Client: The target is a DUF718 domain protein from Dikarya, possibly one domain of a longer chain: MSQAVHRFAQIVKLKPQHLAEYKDVHARVWPDVLAQIKQCNIKDYSIFYDDKSHVLFASFKYVGSDYKADMALMAENPRVREWWRMTDAWQESVVPGAVSSEAGEPSWWKPVEEVFYMP

The starting minibinder, of 85 residues, is: GRRELVRAMIRLAREFLARNGVSGERAEKIMRELEKAGELDDEPKVYFIMMVSLADDPELSRRFLRELQRLRAEAAAAEAAEAQQ

Folding the sequences together gives this model.
Amino acid sequence: MSQAVHRFAQIVKLKPQHLAEYKDVHARVWPDVLAQIKQCNIKDYSIFYDDKSHVLFASFKYVGSDYKADMALMAENPRVREWWRMTDAWQESVVPGAVSSEAGEPSWWKPVEEVFYMP
Amino acid sequence: GRRELVRAMIRLAREFLARNGVSGERAEKIMRELEKAGELDDEPKVYFIMMVSLADDPELSRRFLRELQRLRAEAAAAEAAEAQQ
């Protein structure tokens, strides 16, 4: 059985008055956060921003074997939790009932459907 | 290096809060957390504390970011000059 590469896409709103802070922190992502993302088998991670809709659009590939377990490990990392509390403060979730990234469910970022892919 | 930068960031934060009217119990709580981060030489924590503390006032948050970016640029220039000695 071949191992599948899973592709994920998700959205959240940015509070536009915090765009400068959001860009600053992503120009110098904390090393421990980058290391955790790599350890959790995430690759090709991009975040795009549309300044009219204020949507942050993230996409990434997951190349591991147990996504739920890897995301649980990420959520246990205290540096990642600090990162989330900071970025959550600049964002607005579009998921009904979501309160924070740390809460886990409902998810802070809204998963969105892939409608086309070409390798 | 990093310890000196963290100390400079905390000094900047203290002066910034005072200049911009953040005082009393709020300022004392922020400074206590910054001092703990300074004891650990934890630059990400200093950044986190300030950004979360100022998030409800975007204009103030952006002003602090500009001063922090200037401080970082000065520190990088000083390190580059020292490396050429």

Where do they meet?

Consultant: Binder helices 3 and 4 cover a mostly helical site. The target offers hydrophobic Val25, Trp30, Met86 and Trp90, among polar Gln17 and His18 and charged Glu21, Asp24, Arg28, Arg79, Glu82 and Arg85. All structures and outcomes here are computed, with nothing measured in an assay. Each round makes swaps in the parent, the best binder so far, and is compared with it.

Client: What happens with Phe48 to Ile and Leu65 to Ile?

Consultant: Predicted affinity falls sharply, and the binder has no reliable placement. In the parent, Phe48 on helix 3 rests against target Trp30, Glu82 and Arg85, and Leu65 on helix 4 against target Ala20, Glu21 and Asp24. Isoleucine branches close to the backbone and may fit poorly, but either swap could be responsible.

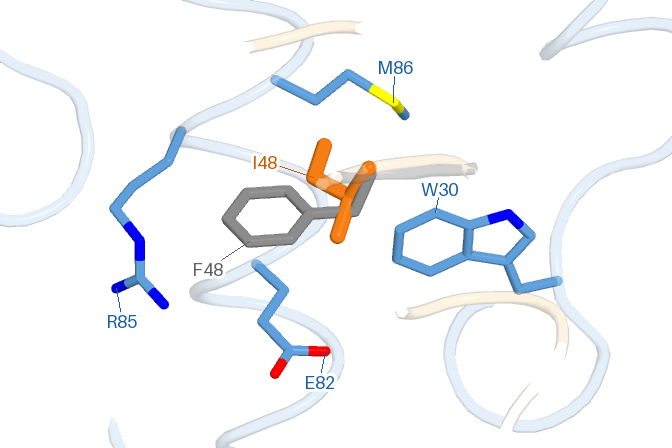
Phe48 to Ile, overlaid on the parent's pose near target Trp30, Glu82, Arg85 and Met86, with the old side chain gray, the new orange and target residues blue. These views use one predicted model apiece and draw its polar contacts as dashes; some don't hold up in repeat predictions, and the text doesn't count them.

Client: And Asp42 to Gly with Arg62 to Gln?

Consultant: The pair scores far below the parent, leaving the docking uncertain. Binder Asp42, in a loop, forms a salt bridge with target Arg79, which glycine cannot do. Binder Arg62 hydrogen-bonds to the backbone of target Gln17, which the shorter glutamine may not reach.

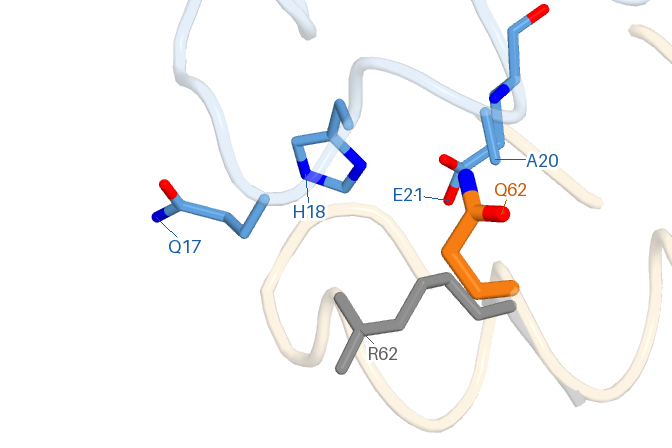
Arg62 to Gln, overlaid on the parent's pose near target Gln17, His18, Ala20 and Glu21.

Client: What about Ala55 to Ser?

Consultant: The modelled interface deteriorates greatly. Serine keeps this helix 3 position's backbone hydrogen bond to target His18, but binder Met51 loses contact with target Glu21. The added hydroxyl may disturb a close fit, though the contacts hardly explain so large a drop.

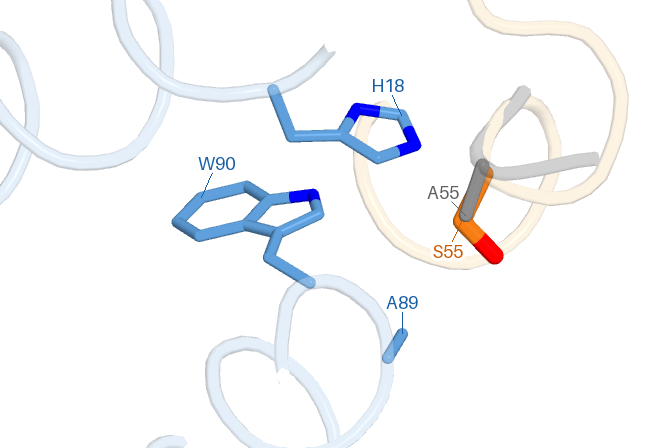
Ala55 to Ser beside target His18, Ala89 and Trp90.

Client: How does Lys45 to Gly fare?

Consultant: Predicted affinity decreases steeply, and no dependable binding mode emerges. Binder Lys45 lies against target Glu82 and forms a salt bridge with it. Glycine removes that side chain and could also loosen helix 3.

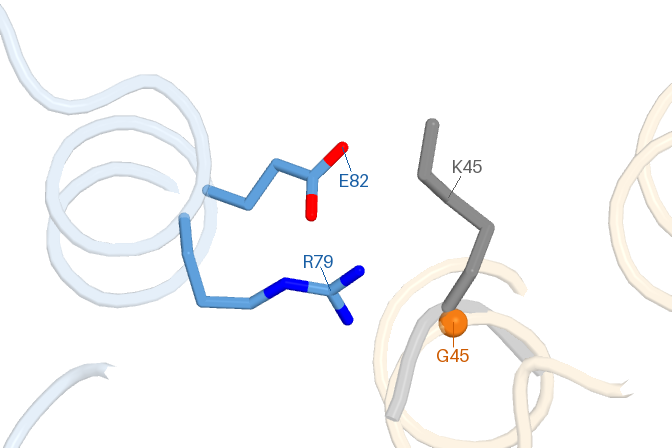
Lys45 to Gly, overlaid on the parent's pose near target Arg79 and Glu82.

Client: Suppose we combine Met51 to Trp with Pro58 to Tyr?

Consultant: That is expected to reduce affinity greatly, with the binder's position unresolved. Binder Met51 nestles among target Glu21, Met86 and Trp90, while Pro58, on helix 4, meets target Gln17 and His18. Both replacements are bulkier, so crowding at either is plausible.

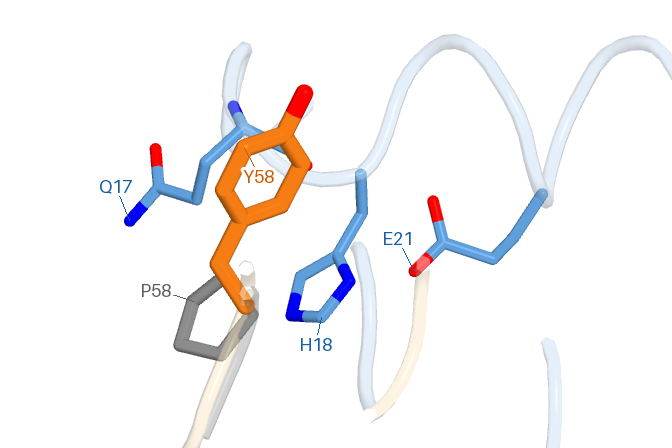
Pro58 to Tyr, overlaid on the parent's pose near target Gln17, His18 and Glu21.

Client: What comes of Phe48 to Ala and Val52 to Ile?

Consultant: Predicted affinity rises, and this becomes the parent. Binder Ala48 still touches target Trp30, gives up Glu82 and Arg85, and gains Met86. Binder Ile52 keeps valine's contact with target Met86 and also reaches Arg85. The positions are a helical turn apart, so shrinking one and enlarging the other may distribute bulk better, though neither can be credited alone.

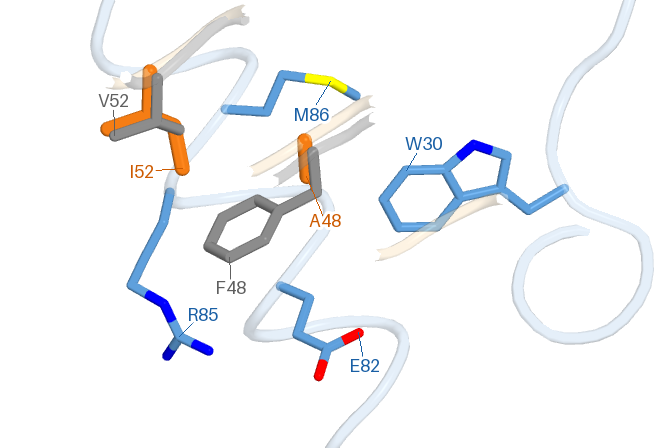
Phe48 to Ala and Val52 to Ile beside target Trp30, Glu82, Arg85 and Met86.

Client: How about Pro44 to Ala with Pro58 to Asn?

Consultant: The design scores far below the parent, and it docks differently. Binder Pro44, on helix 3, sits against target Trp30 and Arg79, whereas Ala44 meets Pro78 and Arg79. Binder position 58 leaves target Gln17 and His18 for Gln39. One or both rigid proline rings may help set the original orientation.

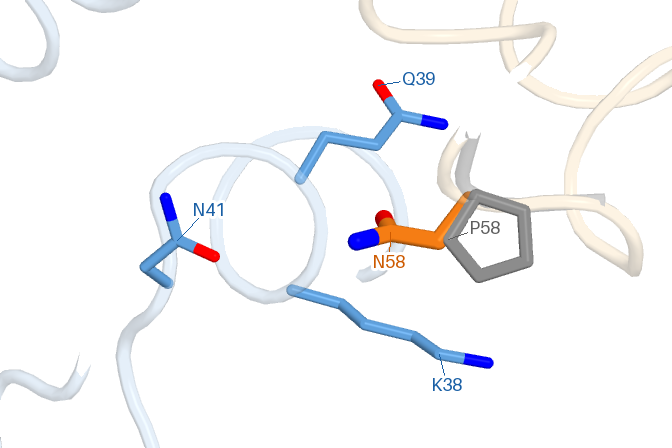
Pro58 to Asn, with the old binder overlaid on the new pose near target Lys38, Gln39 and Asn41.

Client: And Asp42 to Glu together with Gln69 to Ser?

Consultant: Predicted affinity drops heavily, and the arrangement of the complex becomes doubtful. Binder Asp42 pairs with target Arg79 but also lies near the negative target Glu82, so a longer acid might worsen repulsion. On helix 4, serine may be too short to keep Gln69's hydrogen bond to target Asp24.

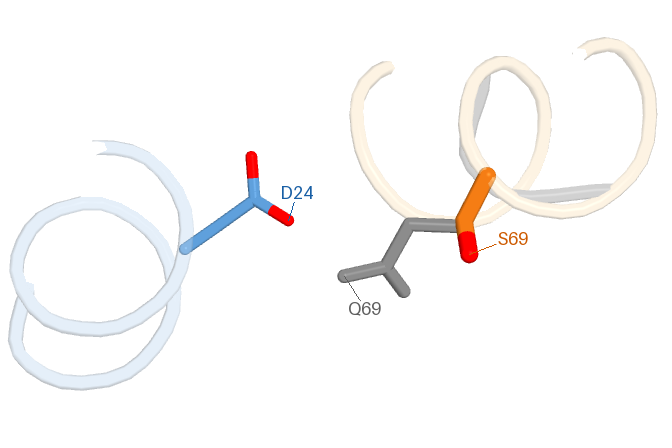
Gln69 to Ser, overlaid on the parent's pose near target Asp24.

Client: What does Met51 to Phe do?

Consultant: The modelled interface improves, so Phe51 is carried forward. It touches the same target residues as methionine: Glu21, Met86 and Trp90. A flat, rigid ring probably fills this partly hydrophobic space better. Tryptophan's earlier loss came alongside another swap, so it sets no firm size limit.

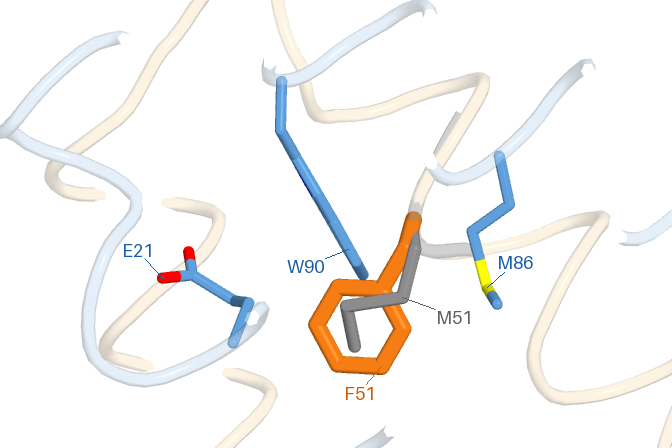
Met51 to Phe beside target Glu21, Met86 and Trp90.

Client: What about Gly1 to Ser and the binder's own Glu82 to Ala?

Consultant: Predicted affinity increases, and both swaps join the parent. Neither the first residue nor position 82, late in helix 4, touches the target consistently before or after. Binder Phe51 even loses its contact with target Met86. The contacts do not explain this gain.

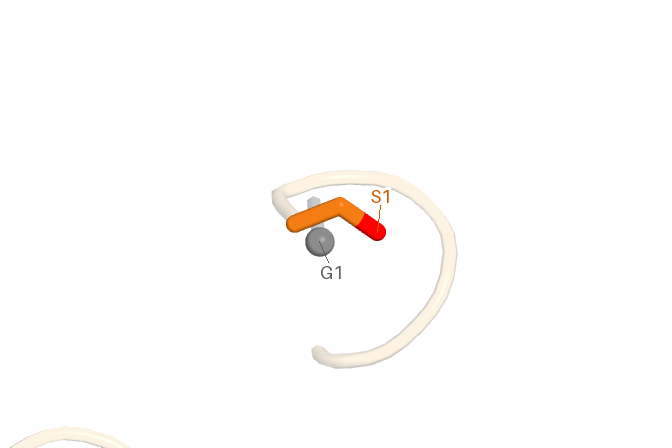
Gly1 to Ser, with no target residue close enough to be drawn.

Client: What follows from Arg62 to Asn?

Consultant: It is expected to reduce affinity severely, and the binder finds no convincing position. Asparagine can donate hydrogen bonds, but probably cannot reach the target Gln17 backbone as arginine does. It also lacks the positive charge. This lone swap suggests that losing Arg62 could suffice to explain the earlier paired loss.

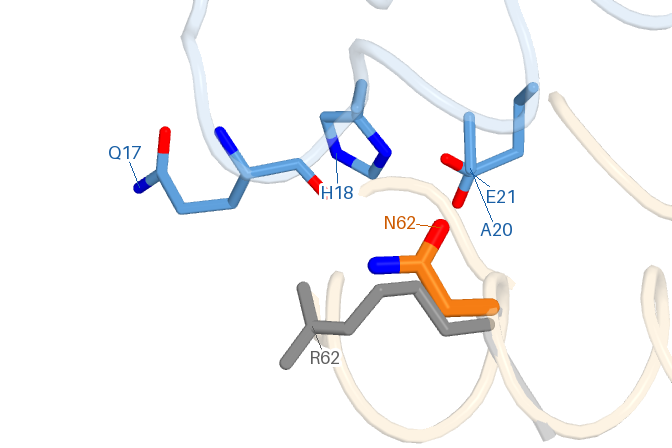
Arg62 to Asn, overlaid on the parent's pose near target Gln17, His18, Ala20 and Glu21.

Client: And Asp42 to Glu with Arg72 to Lys?

Consultant: The modelled interface deteriorates badly, with no trustworthy docking. Binder Arg72, on helix 4, forms a salt bridge with target Asp24 and lies against target Arg28 despite their like charges. Lysine lacks the flat guanidinium group that may allow this, and Glu42 could misalign the bridge to target Arg79. Preserving both charges is evidently insufficient.

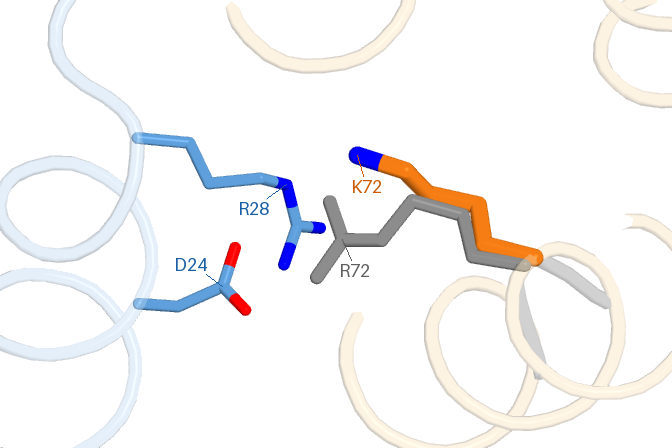
Arg72 to Lys, overlaid on the parent's pose near target Asp24 and Arg28.

Client: How does Pro44 to Ala do by itself?

Consultant: Predicted affinity falls steeply, and the binder's placement becomes unreliable. Alanine offers less surface than the proline ring to target Trp30 and Arg79, and restrains the backbone less near the start of helix 3. Either could matter.

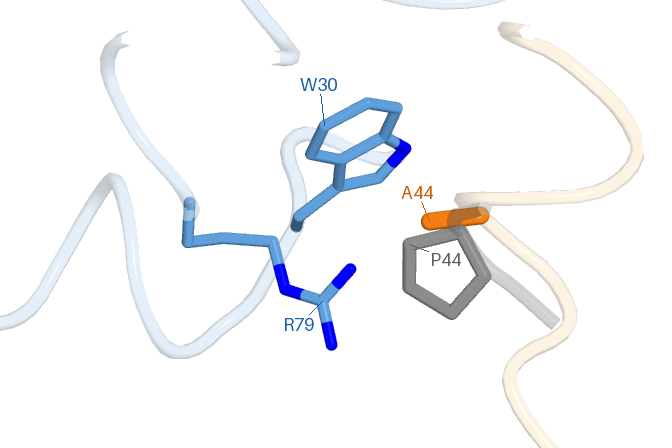
Pro44 to Ala, overlaid on the parent's pose near target Trp30 and Arg79.

Client: What about Phe51 to Arg with Arg62 to Glu?

Consultant: This scores far below the parent and yields no clear binding mode. Binder Phe51 rests against target Glu21 and Trp90, where arginine might pair with the acid but risks burying a charge. Binder Glu62 cannot donate arginine's hydrogen bond to the target Gln17 backbone, which may be damaging enough alone.

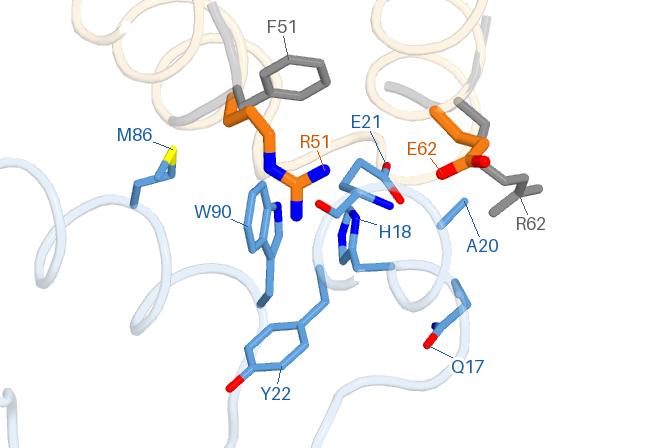
Phe51 to Arg and Arg62 to Glu, overlaid on the parent's pose near target Gln17, His18, Glu21, Met86 and Trp90.

Client: And Pro44 to Ser with Leu65 to Ile?

Consultant: Predicted affinity decreases greatly, with the docking left in doubt. Serine puts a small polar group where the binder's proline meets target Trp30 and Arg79. Isoleucine reshapes the surface facing target Ala20, Glu21 and Asp24, but is again paired with another swap, so its own cost is unknown.

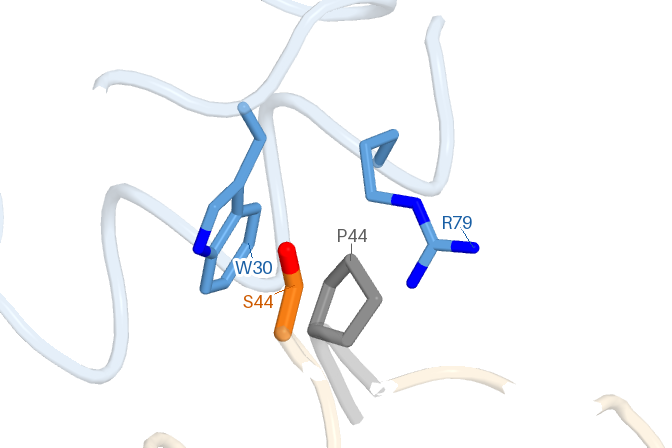
Pro44 to Ser, overlaid on the parent's pose near target Trp30 and Arg79.

Client: What is the effect of Pro44 to Asp?

Consultant: The modelled interface deteriorates sharply, and no credible placement remains. Aspartate could in principle pair with target Arg79, but it puts a charge beside target Trp30. Alanine, serine and aspartate all lack proline's ring, the simplest common explanation.

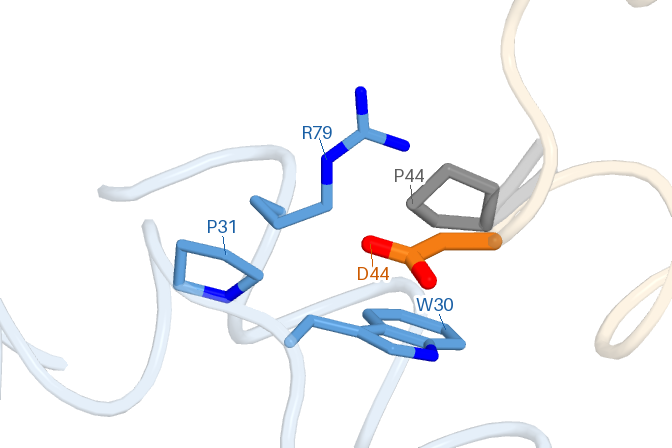
Pro44 to Asp, overlaid on the parent's pose near target Trp30, Pro31 and Arg79.

Client: How about Ala48 to Val with Arg72 to Met?

Consultant: Predicted affinity falls a long way, and the binder's orientation is uncertain. Binder Ala48 touches target Trp30. Since the larger phenylalanine once fitted there, any trouble with valine may come from its branching. Binder Met72 would remove the repulsion with target Arg28, but also the salt bridge to Asp24. The two effects cannot be separated.

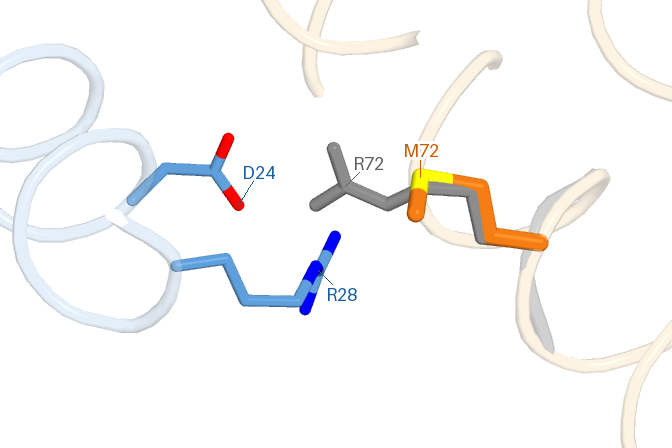
Arg72 to Met, overlaid on the parent's pose near target Asp24 and Arg28.

Client: Which design is best overall?

Consultant: The one carrying Gly1 to Ser, Phe48 to Ala, Met51 to Phe, Val52 to Ile and Glu82 to Ala. It scores far above the start, with a confidently predicted interface: SRRELVRAMIRLAREFLARNGVSGERAEKIMRELEKAGELDDEPKVYAIMFISLADDPELSRRFLRELQRLRAEAAAAEAAAAQQ

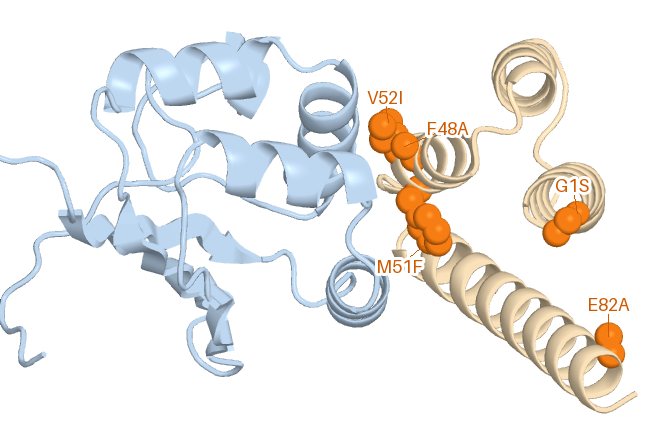
The whole final complex, with the target pale blue, the binder pale orange and side chains that differ from the start as orange spheres.

Client: So what does this target want from a binder?

Consultant: The predictions favor a hydrophobic face on binder helix 3: Pro44 and a small Ala48 against target Trp30, an aromatic Phe51 against Trp90 and Glu21, and Ile52 against Arg85 and Met86. Ala48 and Ile52 are supported only as a pair.

Around that face, they favor binder Lys45 opposite target Glu82, Arg62 reaching the Gln17 backbone, and Ala55 beside His18. With Pro44 and Phe51, these have the clearest evidence, from single swaps. Binder Asp42 at target Arg79, Pro58 at Gln17 and His18, and Leu65, Gln69 and Arg72 around Asp24 also look worth keeping, though they change only in pairs. Binder Tyr47 and Ser61 hydrogen-bond to target Asp24 and Glu21, respectively, but are untested.

The predictions argue against replacing Pro44, removing the long basic side chains at 45 and 62, or adding a hydroxyl at 55. More tentatively, they discourage valine or isoleucine at 48, and treating side chains of the same charge as interchangeable.